Interviewer: A phenylalanine on a strand of limonene-1,2-epoxide hydrolase, from Mycobacteriaceae, stands out in this site, with a minibinder's hydrophobic side chains gathered against it.

The target is: MSTPQDLTATNSAIANANIAAVDDFLCALRDKDLDIAADLLDDDIVYENVGFSRIRGARRVMKVFAAMNHPALGFDVRIHRSATDGDTVMNERTDLLRFGPVQLTFWVCGVFEVHDGKITLWRDYFDMLDMTKALLRGLVGAVIPALRPRL

The starting binder, 92 residues long, is: ESGRSGFELFREFFDIFEDILEDNGDDASRGQDFYFMFMFLVIFGVIDLRDFLKSRNDDDDDEDALEDFLELLAQFFEMFEEFFEFVDRRRR

Co-folded model of the target and the binder:
């Protein structure tokens, strides 16, 4: 029979497992471990950058990241904090996108839903002014390596 | 494959993005989608321009360099035209 302390420990373990699934997914994208990344996505995942068109389905999401599977292209991430609310994982990150000599760094708040160890929703919030500054800094850094953005 | 130009990379992302938008049938965010495509165009254009400039510094034949530069411009004009066709189809 479970005690209140046992239920609290079980809920914490589930929350930690959901955070780990999200972290493992982002790290798999960083490391270009696309088979691992794909295995963490629900077949019917919704990937959304708020204000932009949604991408539906694991196949389509992985099509984008397969296109990034190139030595000149990359993704990196620094996760600053994570929290859960039931099956929802939220994190605050700084993401890096690399396009040859152009590197963009920008702030992201992500909302994920995780069911049975698979991500069913990936929604990123970022500010368009911050993204525009990231682009300008990335273009400058492509010409002046000392100014190239880094995590 | 590993030597793909910025034009070829932009083309691949453009084709994927076009396919995604046609499947969704929702144009509510097309202004913001335009921003992404423009950002990619700028980034991949800078990559090709930088690569072109580096390849020509030490061994330039002026006539060959001009012809190569005009070909690079033609490739980007083709991408630009296709991008405008895409935006024009989505305008409502």
């Amino acid at each position: 029979m479970s005690t209140p302390q046992d239920l609290t420990a079980t809920n914490s373990a589930i929350a930690n497992a959901n955070i780990a699934a999200v972290d493992d997914f982002l790290c798999a994208l960083r490391d270009k471990d696309l088979d691992i990344a794909a295995d963490l996505l629900d077949d019917d995942i919704v990937y959304e950058n708020v204000g932009f068109s949604r991408i539906r389905g694991a196949r389509r999401v992985m099509k984008v990241f397969a296109a990034m599977n190139h030595p000149a292209l990359g993704f990196d991430v620094r996760i600053h904090r994570s929290a859960t609310d039931g099956d929802t994982v939220m994190n605050e990150r700084t993401d890096l996108l690399r396009f040859g000599p152009v590197q963009l760094t920008f702030w992201v708040c992500g909302v994920f839903e995780v069911h049975d160890g698979k991500i069913t929703l990936w929604r990123d919030y970022f500010d368009m002014l911050d993204m525009t500054k990231a682009l300008l800094r990335g273009l400058v850094g492509a010409v002046i390596p000392a100014l190239r953005p880094r995590l | 494959e590993s030597g793909r130009s910025g034009f070829e990379l932009f083309r691949e992302f453009f084709d994927i993005f076009e396919d995604i938008l046609e499947d969704n049938g929702d144009d509510a965010s097309r202004g913001q989608d335009f921003y992404f495509m423009f950002m990619f165009l700028v980034i991949f254009g800078v990559i090709d321009l930088r690569d072109f400039l580096k390849s020509r510094n030490d061994d330039d034949d002026d006539e060959d360099a001009l012809e190569d530069f005009l070909e690079l411009l033609a490739q980007f004009f083709e991408m630009f035209e296709e991008f405008f066709e895409f935006v024009d189809r989505r305008r409502r």

How do they meet?

Designer: That residue is the target's Phe99. Binder helix 2 runs from the target's Phe52 loop to Phe99 and Leu135, while helix 1 lies along target Arg60, Ala67 and Leu73. All structures and outcomes here are computed, not measured. Each trial is compared with the reference, the best design so far.

Interviewer: What happens with Ile47→Asn, in binder helix 2?

Designer: It is predicted to be deleterious. Isoleucine packs on target Phe99, whereas asparagine hydrogen-bonds to that residue's backbone and rests on target Pro101. Here the polar bond apparently fails to repay the lost hydrophobic contact.

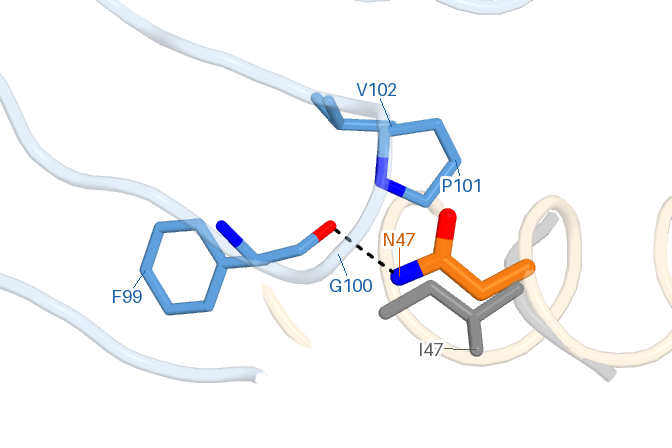
Ile47→Asn near target Phe99 and Pro101, with the old side chain gray, the new one orange and target residues blue. In every panel, a dashed line is a polar contact in that particular model; the text counts only contacts that most of the models share.

Interviewer: And Ile43→Tyr, a turn earlier?

Designer: That swap is predicted to be strongly deleterious. Isoleucine nestles among target Phe99, Val102 and Leu135, but with tyrosine the binder has no reliable placement. A bulky ring with a hydroxyl probably fits poorly in that nonpolar space.

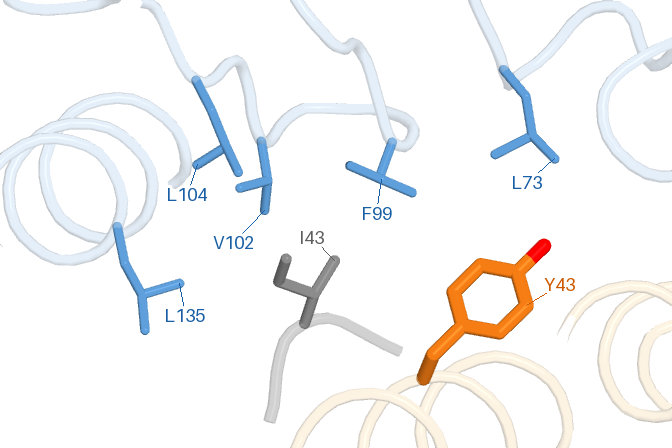
Ile43→Tyr, laid onto the earlier pose, with target Phe99, Val102 and Leu135.

Interviewer: What about Arg4→Ser, in the binder's opening loop?

Designer: The prediction is neutral. Arginine only grazes target His70 and serine makes no lasting contact, so there seems little to lose.

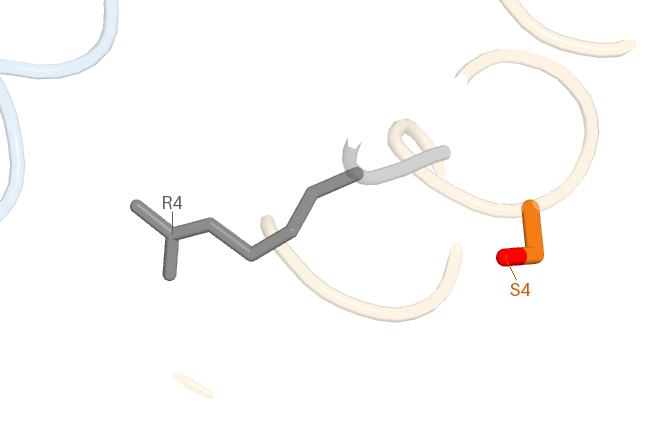
Arg4→Ser, with the old binder laid onto the new pose and no target residue near enough to draw.

Interviewer: Suppose Arg4→Lys comes with Gln32→Asn in helix 2.

Designer: Together they are predicted to be neutral. Lys4 lies against target His70 and hydrogen-bonds to it through its own backbone. Asn32 keeps glutamine's packing on target Gly51 and Phe52, adding a bond to the Gly51 backbone. These extra bonds bring no evident gain.

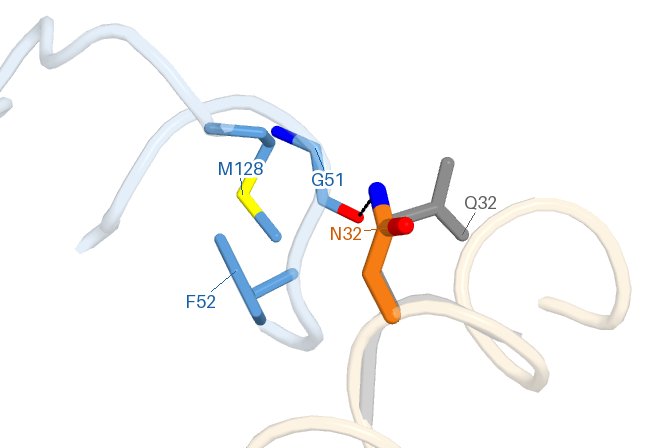
Gln32→Asn beside target Gly51, Phe52 and Met128.

Interviewer: How does Glu12→Asn fare in helix 1?

Designer: It is also predicted to be neutral. Glutamate packs on target Ala67, which the shorter asparagine just brushes, and binder Ser29 gains a bond to the target's Gly51 backbone. The Ala67 contact may be minor, or its loss offset.

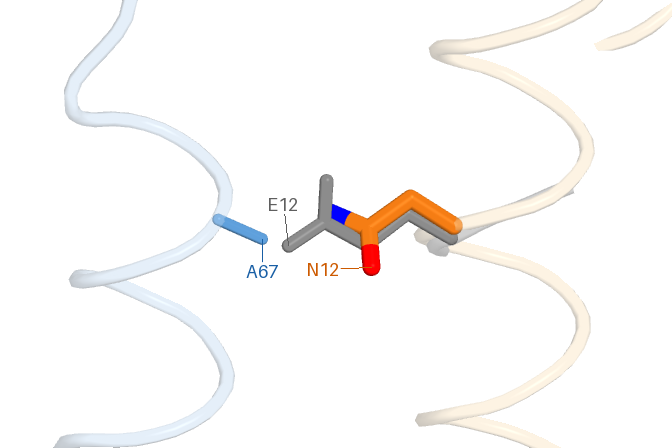
Glu12→Asn beside target Ala67.

Interviewer: What of Gln75→Leu with Phe76→Tyr, in helix 3?

Designer: The pair is predicted to be beneficial and enters the reference. Neither position holds a contact with the target before or after, so the interface offers no explanation, and neither swap can be credited alone.

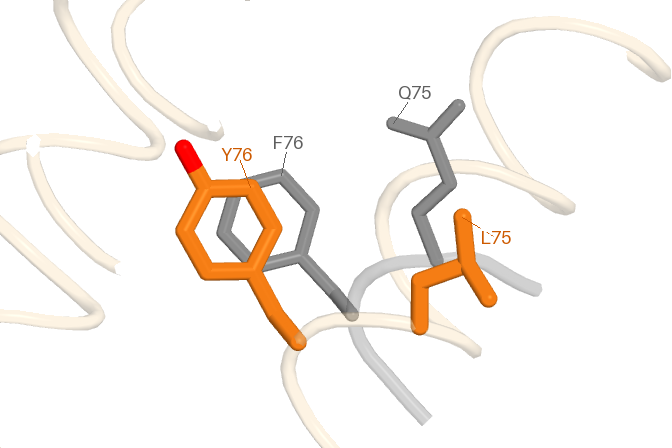
Gln75→Leu and Phe76→Tyr, with the old binder laid onto the new pose and no target residue in range.

Interviewer: And Arg50→Val, in helix 2?

Designer: This is predicted to be beneficial, and it is carried forward. Arginine packs on target Pro101 but sits near target Arg148, another positive charge. Valine has no steady contact here, so relief of repulsion is a plausible cause. Meanwhile, target Arg56 switches its salt bridge from binder Asp27 to Asp23.

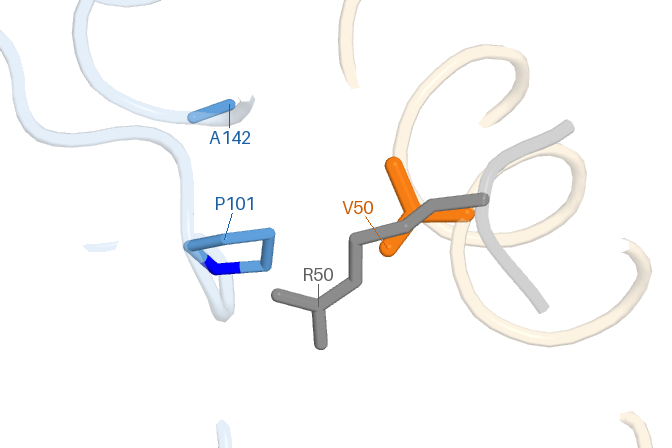
Arg50→Val near target Pro101 and Ala142.

Interviewer: What does Gln32→Val do?

Designer: Its predicted effect is neutral. Valine covers target Gly51 and Phe52 as glutamine does, suggesting that this position needs no polar group. Binder Phe17 and Asp33 also settle on target Phe52, and Asn24 on target Ser53, without a net gain.

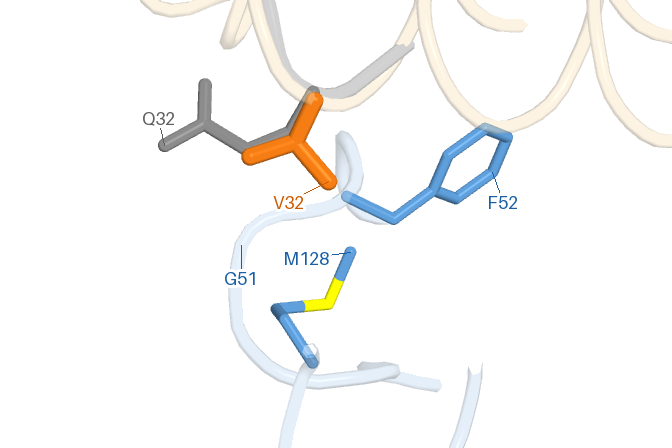
Gln32→Val beside target Gly51, Phe52 and Met128.

Interviewer: Take Leu9→Gln and Glu12→Asp in helix 1, plus Ala28→Met and Phe36→Met in helix 2.

Designer: The combination is predicted to be deleterious. Leu9 packs on target His70 and Leu73, whereas glutamine merely skims Leu73, and Asp12 loses target Ala67. Position 28 still grazes target Ser53, and position 36 still meets Phe52. Binder Asp19 gains a salt bridge to target Lys63, but Asp23 and Asn24 release target Arg56. Thinner packing along helix 1 may be responsible, though no swap is isolated.

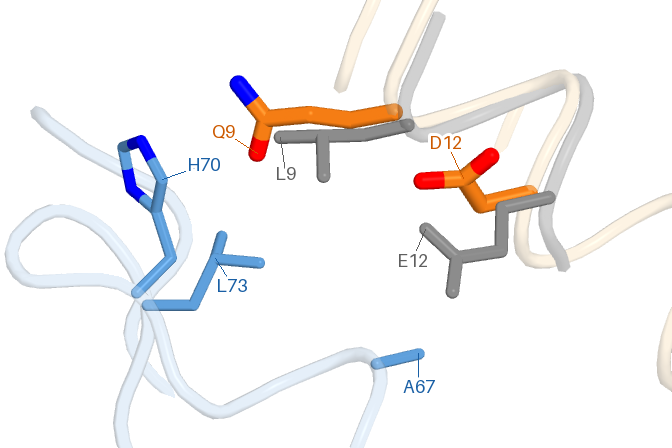
Leu9→Gln and Glu12→Asp with target Ala67, His70 and Leu73.

Interviewer: What about Ser5→Glu, at the start of helix 1?

Designer: The predictions call it beneficial, and the reference takes it up. Serine has no stable partner, while the longer glutamate packs on target His70 and hydrogen-bonds to it, probably securing this end of the helix. Elsewhere, binder Val50 gains target Pro101 and Ile43 loses target Leu104.

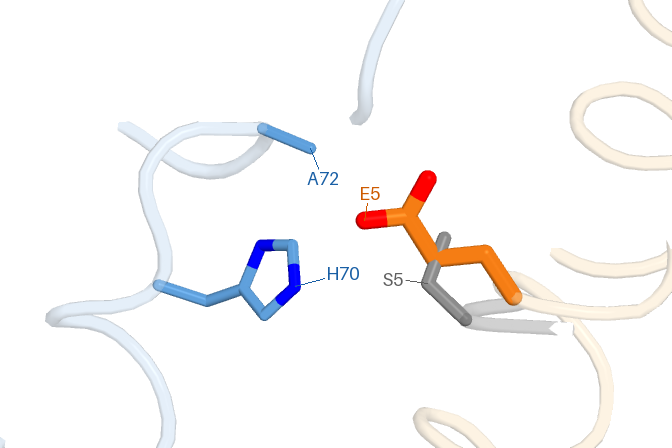
Ser5→Glu near target His70 and Ala72.

Interviewer: And Phe44→Glu, in helix 2?

Designer: It is predicted to be severely deleterious. Phenylalanine packs against target Phe99, and glutamate finds no steady partner. Binder Glu5 and Leu9 lose target His70 too. A charge likely suits this nonpolar patch badly, with effects that reach helix 1.

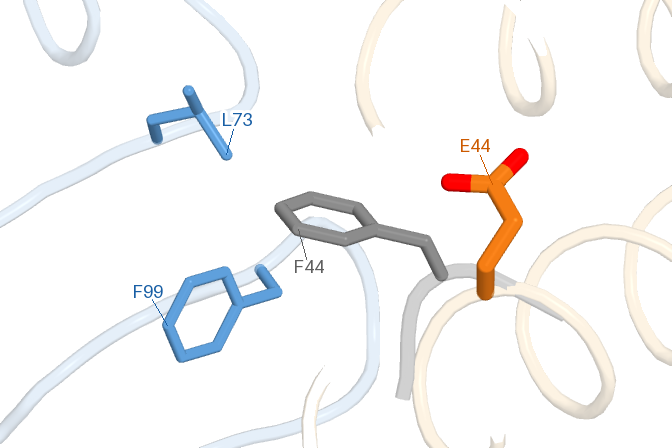
Phe44→Glu near target Leu73 and Phe99.

Interviewer: How about Asn24→Gln in helix 1, with Asp27→Pro, Gln32→Asn and Ile47→Asn in helix 2?

Designer: This set is predicted to be beneficial, and the whole of it is kept. Asn24 touches target Ser53 and bonds to Arg56 and the Arg54 backbone; glutamine instead lies along Arg56 and bonds to its backbone. Position 27 stays clear of the target, though proline often suits a helix start. Asn32 adds a backbone bond to target Gly51, and Asn47 trades packing on target Phe99 for one.

Binder Asp26 and Ser29 also gain bonds to target Ser53 and Gly51 respectively, and Phe17 replaces Ile16 on target Val64. No swap earns individual credit. Asn47 alone is deleterious in the earlier prediction, so it may be a passenger or depend on context.

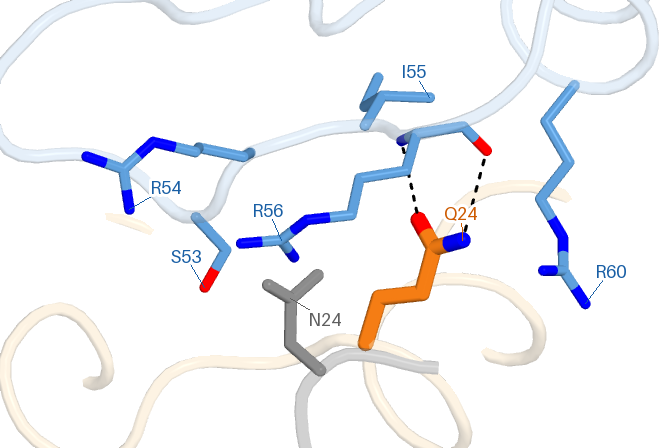
Asn24→Gln beside target Ser53, Arg54 and Arg56.

Interviewer: What does Phe36→Met do by itself?

Designer: Alone, it is predicted to be neutral. Both side chains pack on target Phe52, so a flexible hydrophobic residue seems able to stand in for the ring.

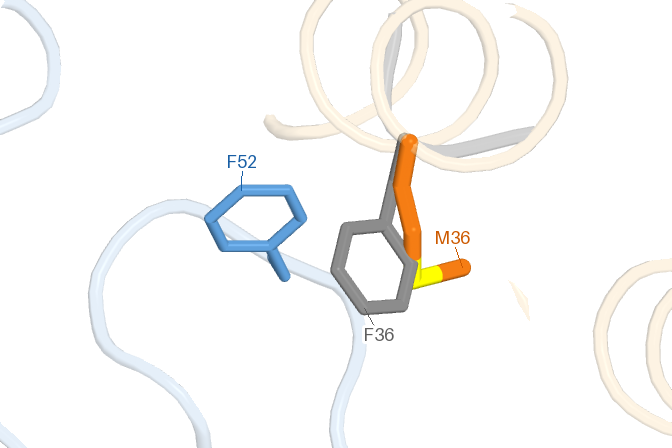
Phe36→Met beside target Phe52.

Interviewer: And Asp26→Phe, in the loop between helices 1 and 2?

Designer: A strongly deleterious effect is predicted. Asp26 bonds through its backbone to target Ser53, while the variant has no dependable pose. Phenylalanine has the same backbone groups, so the trouble may be crowding or an altered loop shape.

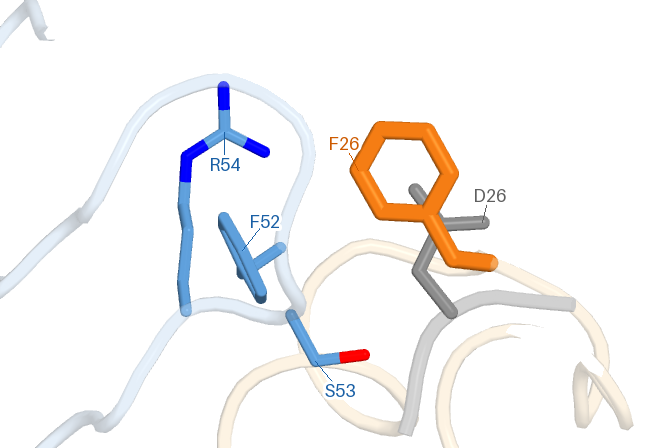
Asp26→Phe, laid onto the earlier pose, with target Phe52, Ser53 and Arg54.

Interviewer: What about Leu21→Thr, in helix 1?

Designer: That is predicted to be deleterious. Threonine packs on target Ser53, which leucine hardly reaches, and binder Asp19 gains a salt bridge with target Lys63. However, binder Glu5, Glu12 and Phe17 lose their packing on target His70, Ala67 and Val64 respectively. Threonine, a poorer helix former, may unsettle the helix.

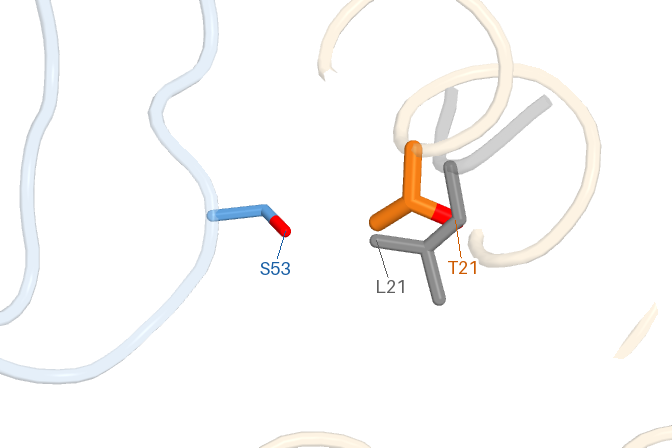
Leu21→Thr beside target Ser53.

Interviewer: And the binder's Asp60→Gly in a loop, with Leu66→Ile in helix 3?

Designer: They come out neutral in the prediction. Neither position engages the target before or after. Target Arg60 gains packing from binder Gln24 and loses a salt bridge with Asp19, perhaps an even exchange.

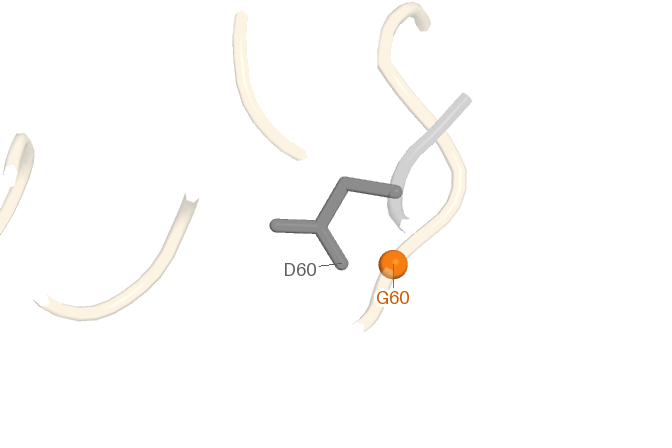
Binder Asp60→Gly, with no target residue near enough to draw.

Interviewer: What of Glu1→Ser at the binder's tip, with Ala74→Gly in helix 3?

Designer: These are predicted to be beneficial together, and both are retained. Neither the old nor the new residues contact the target steadily, so the gain is unexplained.

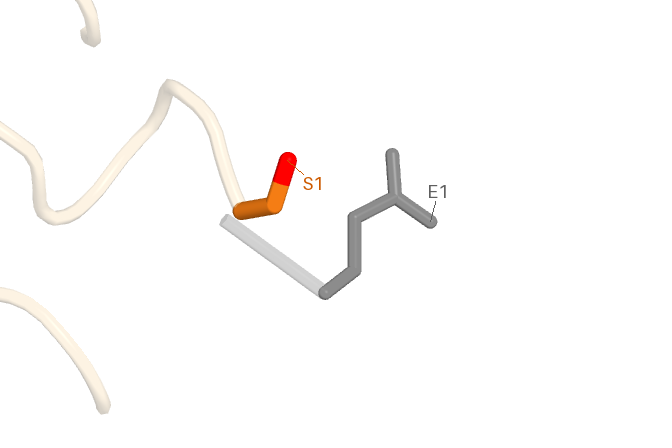
Glu1→Ser and Ala74→Gly, with the old binder laid onto the new pose and no target residue in range.

Interviewer: Which design is best overall?

Designer: That last reference, predicted to be far better than the start, with a confidently modelled interface. It carries the new Ser1, Glu5, Gln24, Pro27, Asn32, Asn47, Val50, Gly74, Leu75 and Tyr76.

Its sequence is: SSGREGFELFREFFDIFEDILEDQGDPASRGNDFYFMFMFLVIFGVNDLVDFLKSRNDDDDDEDALEDFLELLGLYFEMFEEFFEFVDRRRR

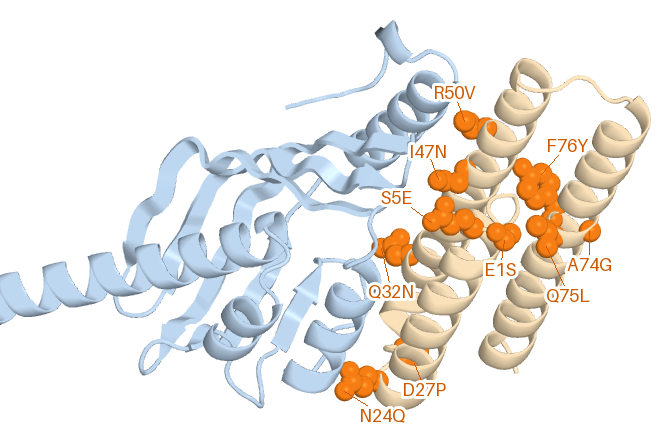
The final complex, target pale blue and binder pale orange, with side chains that differ from the start as orange spheres.

Interviewer: So what does this target want from a binder?

Designer: The predictions favor a hydrophobic center, with binder Ile43 and Phe44 against target Phe99. Around it, binder Leu9 and Phe13 cover target Leu73, while Met39, Val42 and Val46 line the target helix bearing Leu135 and Leu139. Near target Phe52, binder position 36 accepts phenylalanine or methionine, and position 32 accepts glutamine, asparagine or valine.

At the edges they favor glutamate at binder position 5 for target His70, and valine over arginine at 50, away from like-charge contact with target Arg148. The best model also pairs binder Asp23 with target Arg60, and has Gln24, Asp26, Ser29, Asn32 and Asp33 bonding to the target loop from Gly51 to Arg56.

They disfavor tyrosine at binder position 43, glutamate at 44, phenylalanine at 26 and threonine at 21, and give no support to trading hydrophobic packing at 47 for a hydrogen bond as a lone swap.